The target is the DipZ thioredoxin-like C-terminal domain-containing protein from Corynebacterium.

Target sequence, possibly a single domain: MRRFSLEGRWRLAEQSITPVDKPGVVHLNYTAARVQLVASGRGTVTVTHPDGKREVHHVSSDGTLDLVRASKSRSEVIDIEVSKGLTIYSLTFG

Starting nanobody, numbered sequentially along the chain: QVQLVESGGGLAQAGGSLRLSCAASGRTFSIKITAWFRQPPGKEREFVAAGLWNFGATYYADSVKGRFTISRDNAKNTVYLQMNSLKPEDTAVYYCAAAREGYIDDPEDYDYWGQGTQVTVSS

The two are predicted to dock like this:
């Protein structure tokens, strides 16, 4: 089972969480080839890898973002920074 | 209607460990978040940790990160707080709380509360 931890201030709704005062950070330790985020609203999602590399994803409509897309399953700890007001529903793994 | 009962409090020495339990009963299907709060002597109640069970996510106050772990046994409707590397400043009454929604770290957003269990950490 995958678990992630949160930093920042978040509001929980029935199906989602939203960072409210400033960007929120999701700390994720995963083993998979793909990581996808289901989100709604407008803003950015920034992934920071252990080597410091950053990837910025712009969200302009409801949908799924590919945060990690690798040819093989790998284990990694990443930080996912979610801009204020952007609502996330789930992470999915492939 | 949900009832929460804490257990597992007591006396510990600095550097020691305790495990708190929060058993839930009643209409537990409505609970989306379970949290631990604590009230140190002479201070206001403060957030410790929360589990967002639908998402598989956990959230910790900075003061307990790396030392405390929140978890759930789904079969028993019981949430645990494993407290390691205890410090005298962890001395408090610990409360279990539950909610359907709200700010994760705001005690006013929690609908159900246990009666609390005392944790005392001596040097």
């Amino acid at each position: 089972m995958r678990r992630f931890s949160l930093e920042g201030r978040w509001r929980l709704a029935e199906q989602s969480i939203t960072p409210v005062d400033k960007p929120g950070v999701v700390h994720l330790n995963y083993t998979a080839a793909r990581v996808q985020l289901v989100a709604s609203g407008r803003g950015t999602v920034t992934v920071t890898h252990p080597d410091g590399k950053r990837e910025v994803h712009h969200v302009s409509s409801d949908g799924t973002l590919d945060l990690v897309r690798a040819s093989k399953s790998r284990s990694e700890v990443i930080d996912i920074e979610v801009s204020k007001g952007l609502t996330i529903y789930s992470l999915t793994f492939g | 209607q949900v009832q929460l009962v804490e257990s597992g409090g007591g006396l510990a020495q600095a550097g020691g460990s305790l495990r708190l339990s929060c058993a839930a009963s009643g209409r537990t299907f409505s609970i989306k978040i379970t949290a631990w709060f604590r009230q140190p002597p002479g201070k206001e109640r403060e957030f410790v940790a929360a589990g967002l069970w639908n998402f598989g996510a956990t959230y910790y106050a900075d003061s307990v990160k790396g030392r405390f772990t929140i978890s759930r046994d789904n079969a028993k409707n019981t949430v645990y707080l494993q407290m390691n590397s205890l410090k005298p400043e962890d001395t408090a009454v610990y409360y279990c709380a539950a909610a359907r929604e709200g700010y994760i770290d705001d005690p006013e957003d929690y609908d159900y509360w246990g009666q609390g269990t005392q944790v005392t950490v001596s040097s």

All structures and binding effects described here are computed predictions, not measurements.

What happens when the nanobody's CDR2 takes two swaps, threonine 58 to valine and tyrosine 59 to leucine? Thr58 forms backbone hydrogen bonds with the target's Phe4 and Leu6; Tyr59 rests against Leu6 and Gly8, hydrogen-bonding to the latter's backbone. Predicted binding is greatly improved, and this variant becomes the running best. Val58 keeps the backbone bonds and adds contact with Ser5, while Leu59 holds on to Leu6. Compact nonpolar side chains may suit this strand, though neither swap can be credited alone.

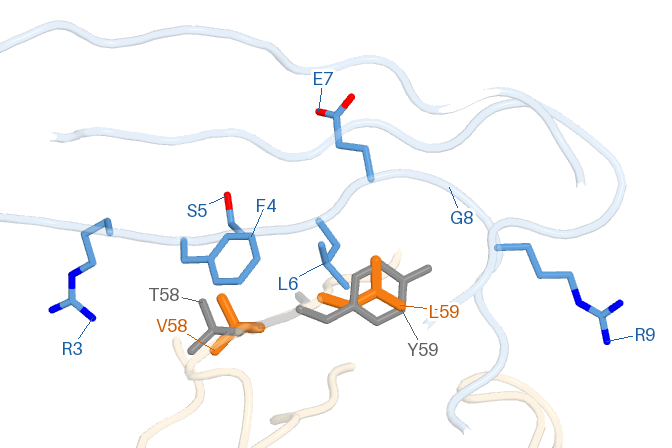
Threonine 58 to valine and tyrosine 59 to leucine beside target residues Arg3 to Arg9, with old side chains gray, new ones orange and target residues blue. The close-ups each come from a single predicted structure, whose polar contacts are dashed; the description keeps to bonds found in a majority of the models.

How does CDR3 respond to arginine 100 to isoleucine with aspartate 105 to glutamate? Arg100 now only grazes the target's Leu12, while Asp105 lies against its Arg9 in a salt bridge. Predicted binding is reduced. Ile100 stays marginal, and the longer Glu105 loses the bridge, which passes to the binder's Asp106. Charge alone seems insufficient to preserve the pairing.

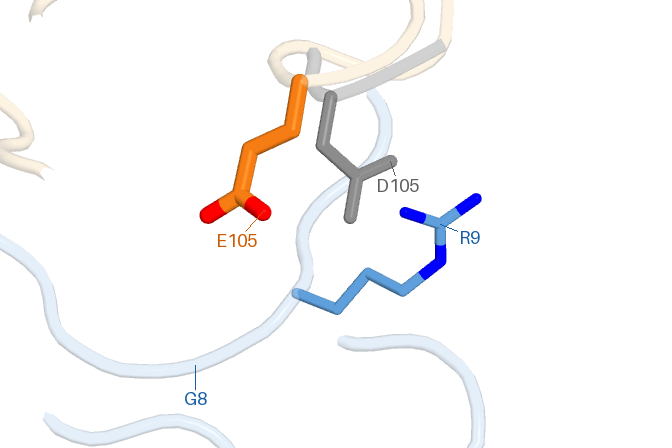
Aspartate 105 to glutamate near target Gly8 and Arg9.

What about valine 58 to asparagine with tyrosine 103 to phenylalanine? Val58 lies along the target's Phe4, Ser5 and Leu6, and CDR3's Tyr103 against its Arg9, Arg11 and Val20. The pair reduces predicted binding. Phe103 keeps the same partners, but Asn58 retains only the backbone bonds, so lost packing on Ser5 may contribute.

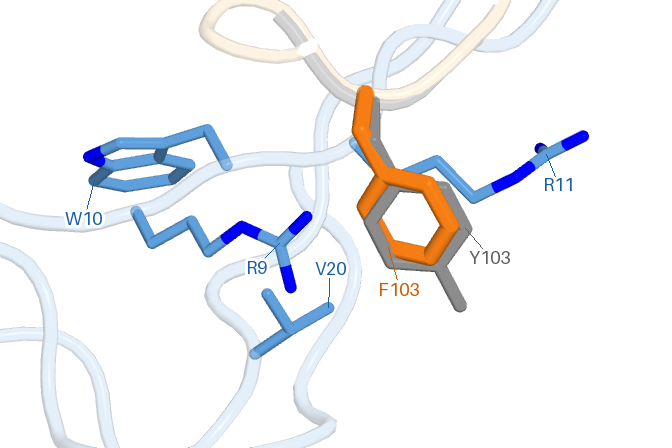
Tyrosine 103 to phenylalanine near target Arg9, Arg11 and Val20.

What follows from leucine 59 to alanine and aspartate 105 to serine? The old residues contact the target's Leu6 and Arg9, respectively. Here predicted binding is reduced. Ala59 hardly reaches Leu6 and Ser105 has no lasting contact, so either shortened side chain could be responsible.

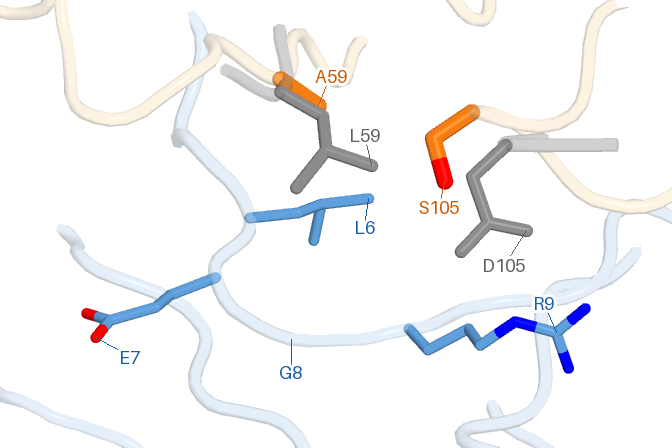
Leucine 59 to alanine and aspartate 105 to serine near target Leu6 and Arg9.

What if phenylalanine 55 to methionine accompanies isoleucine 104 to leucine? CDR2's Phe55 covers the target's Leu12, Gln15, Ser16 and Ile17; CDR3's Ile104 packs against Trp10 and bonds to its backbone. Predicted binding is sharply reduced. No reliable complex emerges, leaving the cause unclear, although both swaps preserve nonpolar character.

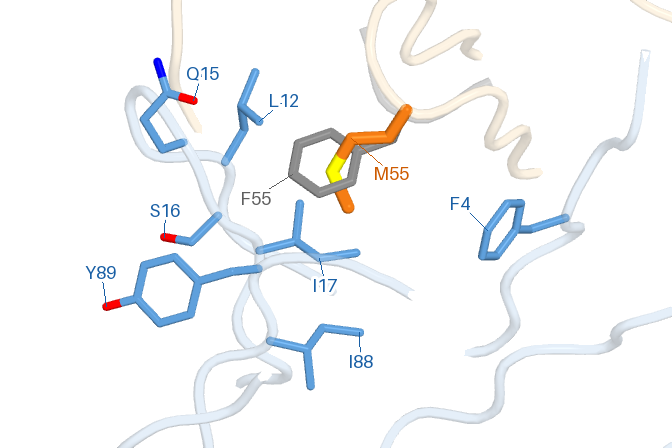
Phenylalanine 55 to methionine near target Leu12, Gln15, Ser16 and Ile17.

What does aspartate 105 to methionine do alone, at the salt bridge with the target's Arg9? Predicted binding is essentially unchanged, and the running best stays. Met105 still lies against Arg9, though the binder's Ile104 neighbor Tyr103 no longer does. A flexible chain along the arginine may compensate for the missing charge.

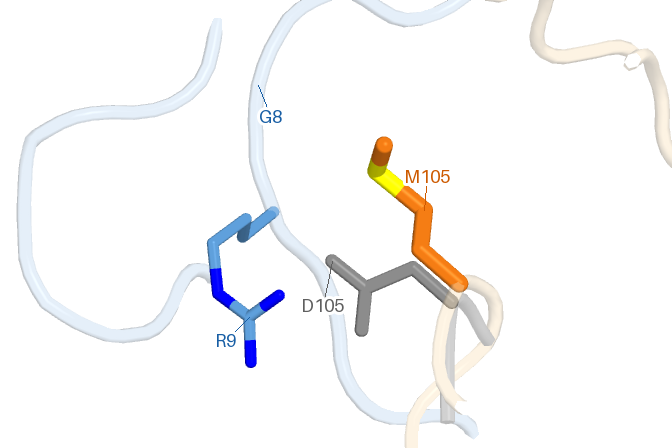
Aspartate 105 to methionine near target Gly8 and Arg9.

And aspartate 105 to proline, at that same contact with Arg9? Predicted binding is greatly reduced. Pro105 makes no steady contact, and the binder's Ile104 stops packing against the target's Trp10, although Asp106 takes up the salt bridge. Proline's constrained backbone probably distorts this part of CDR3.

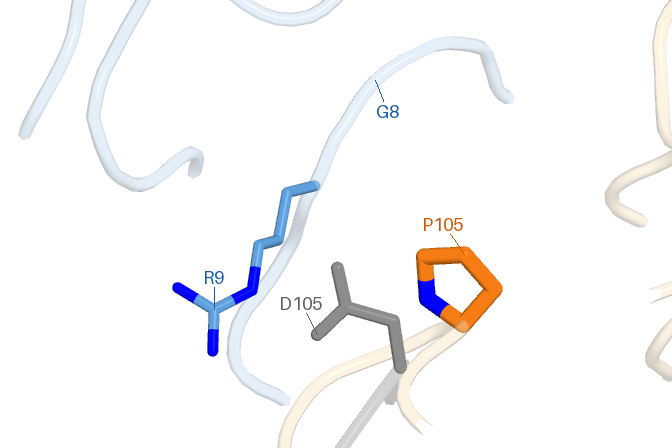
Aspartate 105 to proline near target Gly8 and Arg9.

How do leucine 59 to isoleucine and glycine 102 to asparagine fare together? Leu59 touches the target's Leu6, and CDR3's Gly102 forms a backbone hydrogen bond with its Leu12. They greatly reduce predicted binding. The model finds no dependable placement, so contacts cannot show which swap matters.

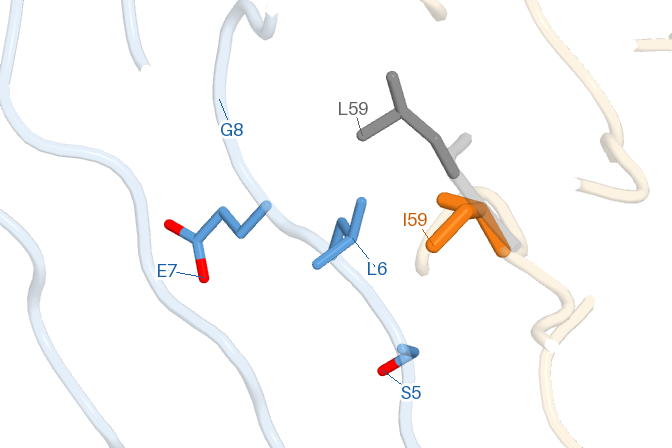
Leucine 59 to isoleucine near target Ser5, Leu6, Glu7 and Gly8.

What comes of valine 58 to glycine with glycine 102 to serine? Both old residues bond to the target's backbone, Val58 at Phe4 and Leu6, Gly102 at Leu12. Predicted binding is severely reduced, with no trustworthy pose. Glycine might loosen CDR2, or serine might crowd CDR3.

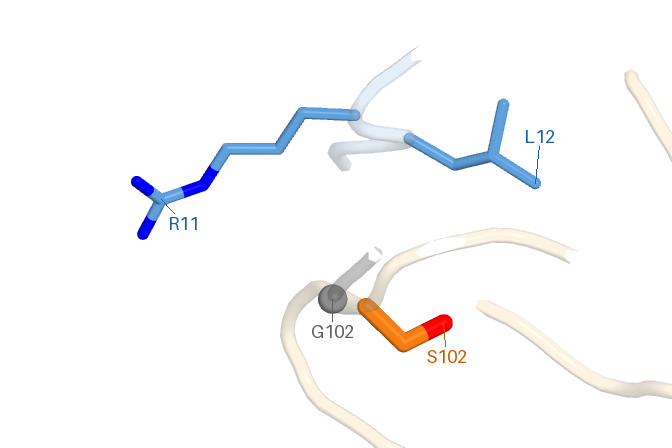
Glycine 102 to serine near target Arg11 and Leu12.

What about leucine 52 to isoleucine and glycine 56 to alanine, both in CDR2? Leu52 only brushes the target's Leu6, Leu12 and Ile17, and Gly56 its Phe4. Predicted binding is improved, and both swaps join the running best. Ile52 settles against Leu12, and Ala56 gains a backbone hydrogen bond with Phe4, though the binder's Phe55 leaves Gln15. Closer packing and a less flexible backbone could each help.

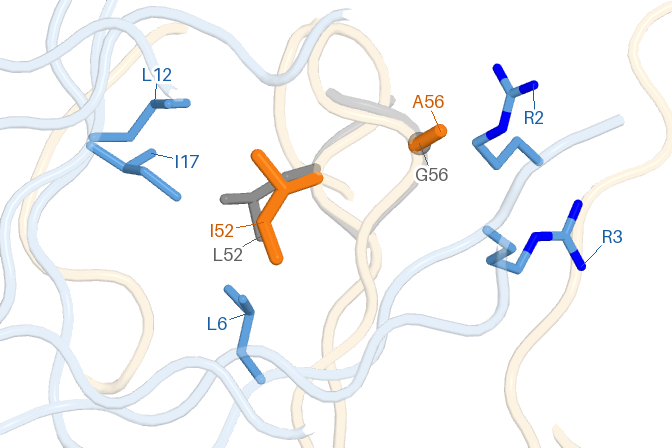
Leucine 52 to isoleucine and glycine 56 to alanine near target Arg3, Leu6, Leu12 and Ile17.

What is the effect of arginine 100 to phenylalanine with glycine 102 to threonine? Arg100 skims the target's Leu12, whose backbone bonds with Gly102. Predicted binding is much reduced. Yet Phe100 reaches the target's Glu14 and Thr102 keeps the backbone bond, so the contacts do not explain the loss.

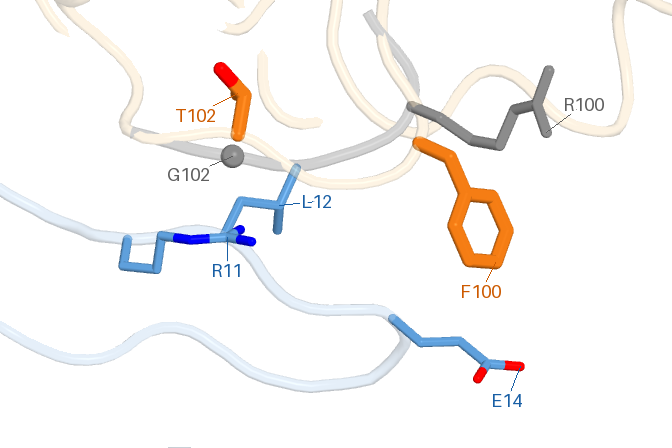
Arginine 100 to phenylalanine and glycine 102 to threonine near target Arg11, Leu12 and Glu14.

What if isoleucine 52 to leucine and leucine 59 to tyrosine restore two starting residues? Ile52 contacts the target's Leu12, and Leu59 now meets Leu6 and Glu7. The reversal greatly reduces predicted binding. Leu52 still meets Leu12 and Tyr59 regains Gly8, but the binder loses Ala57's contact with Leu6, Val58's bond to Phe4 and framework Lys65's salt bridge with Glu7. The bulkier tyrosine may shift CDR2, though it is not tested alone.

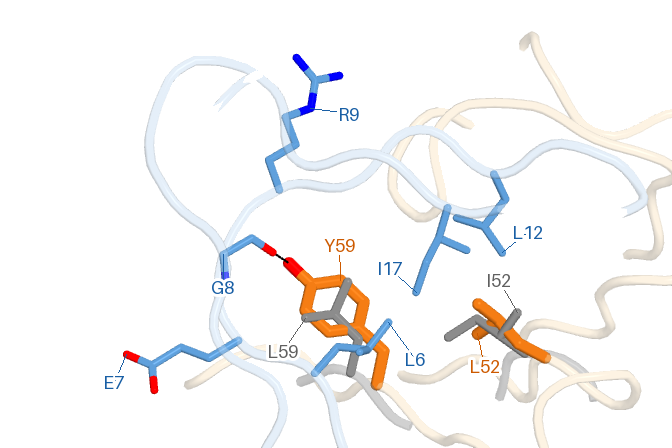
Isoleucine 52 to leucine and leucine 59 to tyrosine near target Leu6, Glu7, Gly8 and Leu12.

How about valine 58 to tyrosine with aspartate 105 to threonine? Val58 packs against the target's Ser5, and Asp105 pairs with its Arg9. Predicted binding is reduced. Tyr58 keeps the backbone bonds but trades Ser5 for Arg3, while Thr105 scarcely meets Arg9. A replacement salt bridge from the binder's Asp106 apparently does not make up the difference.

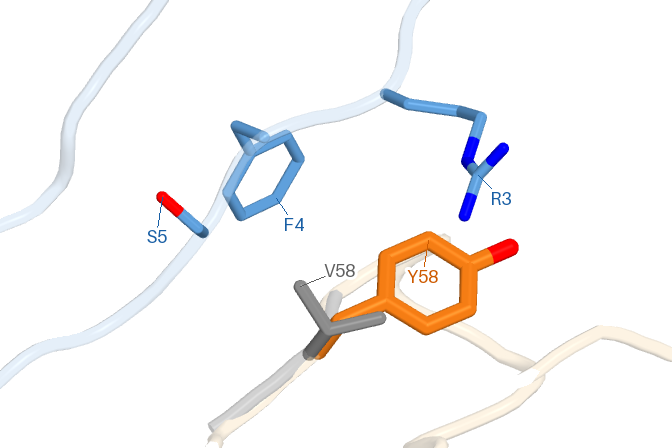
Valine 58 to tyrosine near target Arg3, Phe4 and Ser5.

What happens with phenylalanine 55 to aspartate and alanine 57 to tryptophan? Phe55 now lies on the target's Ser16, Ile17 and Tyr89, and Ala57 on its Leu6. Predicted binding is about unchanged, so neither swap is kept. Asp55 forms a salt bridge with Arg3, and Trp57 reaches Phe4, Leu6, Ile17, Val26, Ile88 and Leu91. The binder's Trp53 also moves against Leu12, Gln15 and Ser16. The tryptophans may replace the lost phenylalanine's packing.

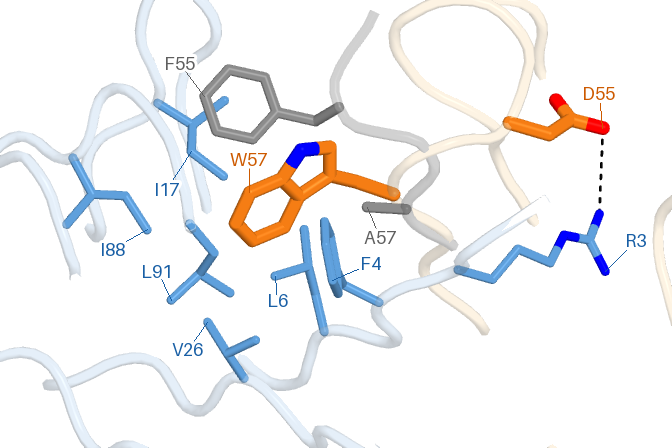
Phenylalanine 55 to aspartate and alanine 57 to tryptophan near target Arg3, Phe4, Leu6 and Ile17.

What does aspartate 105 to leucine do, opposite the target's Arg9? This swap reduces predicted binding. Leu105 touches Arg9 without a salt bridge, and the binder's Tyr103 loses that contact. Methionine gave the same pattern without the penalty, so leucine's branched shape may matter, but the contacts cannot distinguish them.

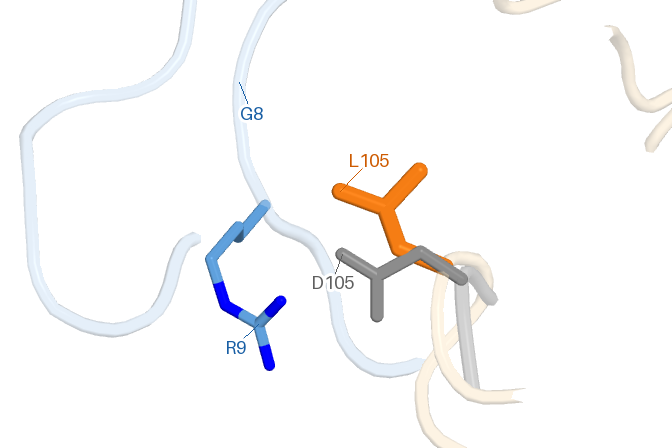
Aspartate 105 to leucine near target Gly8 and Arg9.

And valine 58 to tyrosine paired with glycine 102 to methionine? Val58 bonds to the backbone of the target's Phe4 and Leu6, and Gly102 to that of Leu12. Predicted binding is greatly reduced, and the pose is uncertain. Since Tyr58 allowed a defined complex earlier, crowding by Met102 is the likelier cause.

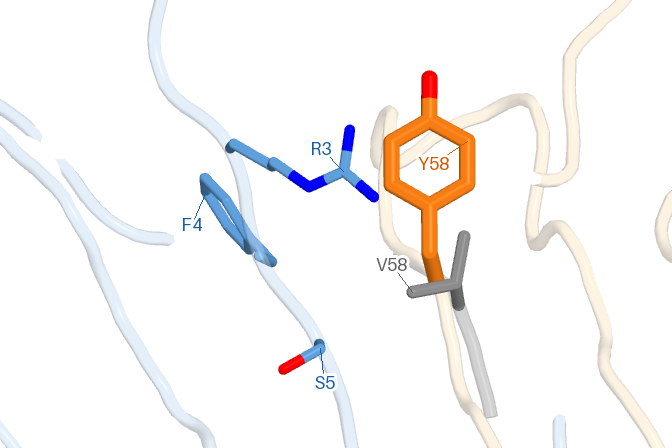
Valine 58 to tyrosine beside target Arg3, Phe4 and Ser5.

What about aspartate 106 to isoleucine, where CDR3 only grazes the target's Arg9? Predicted binding is reduced. Ile106 remains peripheral, and the binder's Tyr103 slips off Arg9. An acid near this arginine may help even without steady contact.

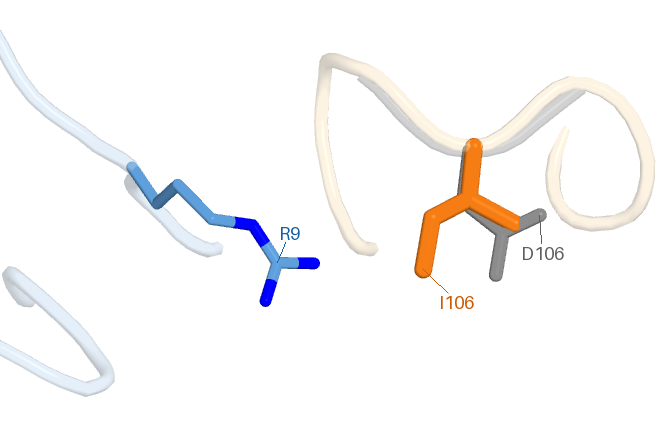
Aspartate 106 to isoleucine near target Arg9.

How does tyrosine 103 to isoleucine fare, replacing the ring against the target's Arg9, Arg11 and Val20? Predicted binding is improved, giving a new running best. Ile103 gives up Val20 but keeps both arginines. In CDR2, Asn54 gains a hydrogen bond to the backbone of the target's Glu14, and Phe55 returns to Gln15. The smaller, strand-favoring side chain may let the nanobody seat better.

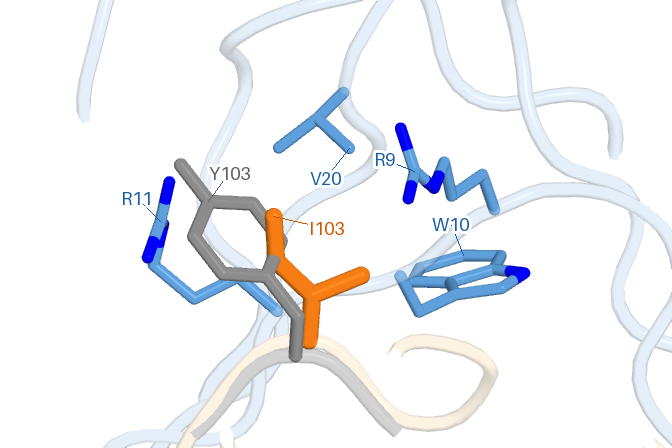
Tyrosine 103 to isoleucine near target Arg9, Arg11 and Val20.

What results from glutamate 101 to alanine with glycine 102 to serine? CDR3's Glu101 lightly touches the target's Leu12, Ala13 and Glu14, while Gly102 bonds to Leu12's backbone. Predicted binding is reduced. Ala101 brushes only Leu12, and Ser102 keeps the bond. The contacts explain little, but every variant replacing Gly102 has fared worse, suggesting limited room there.

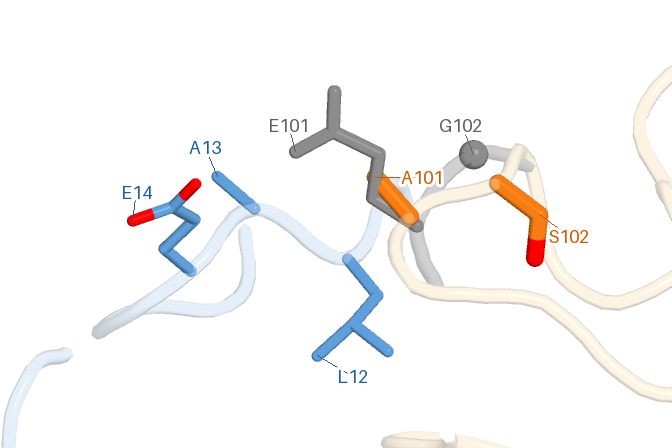
Glutamate 101 to alanine and glycine 102 to serine near target Leu12, Ala13 and Glu14.

The best design overall carries Ile52, Ala56, Val58, Leu59 and Ile103. Its modelled interface is confident, and its predicted binding is greatly improved over the start.

Final sequence: QVQLVESGGGLAQAGGSLRLSCAASGRTFSIKITAWFRQPPGKEREFVAAGIWNFAAVLYADSVKGRFTISRDNAKNTVYLQMNSLKPEDTAVYYCAAAREGIIDDPEDYDYWGQGTQVTVSS

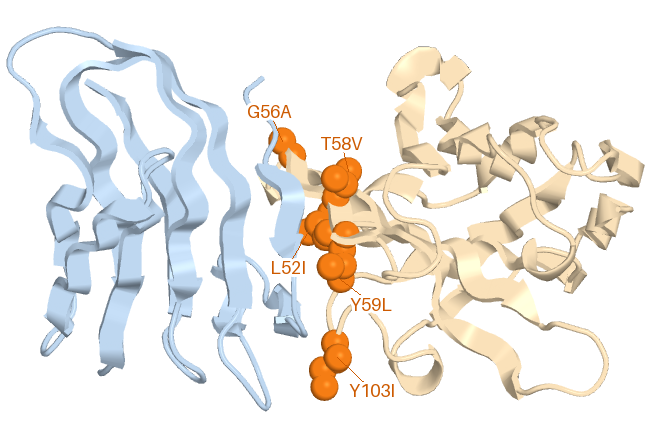
The final complex, with the target pale blue, the binder pale orange and side chains differing from the start as orange spheres.

The predictions favor a binder that pairs with the target's exposed backbone: Ala56 and Val58 along Phe4 and Leu6, and Gly102 and Ile104 along Leu12 and Trp10. Around these bonds they favor compact nonpolar side chains, with the binder's Ile33 and Ile52 on Leu12, Val58 on Ser5, Leu59 on Leu6, and Ile103 against Arg9 and Arg11. The surface near the target's Ile17 appears to suit an aromatic ring, from Phe55 or possibly a tryptophan at 57.

Charges complete the modelled interface, with the binder's Lys65 facing Glu7, and Asp105 and Asp106 facing Arg9. Methionine is tolerated at 105, but leucine and especially proline are disfavored there, as is isoleucine at 106. The predictions also argue against replacing Val58, Leu59 or, above all, Gly102, although those swaps were only tried in pairs.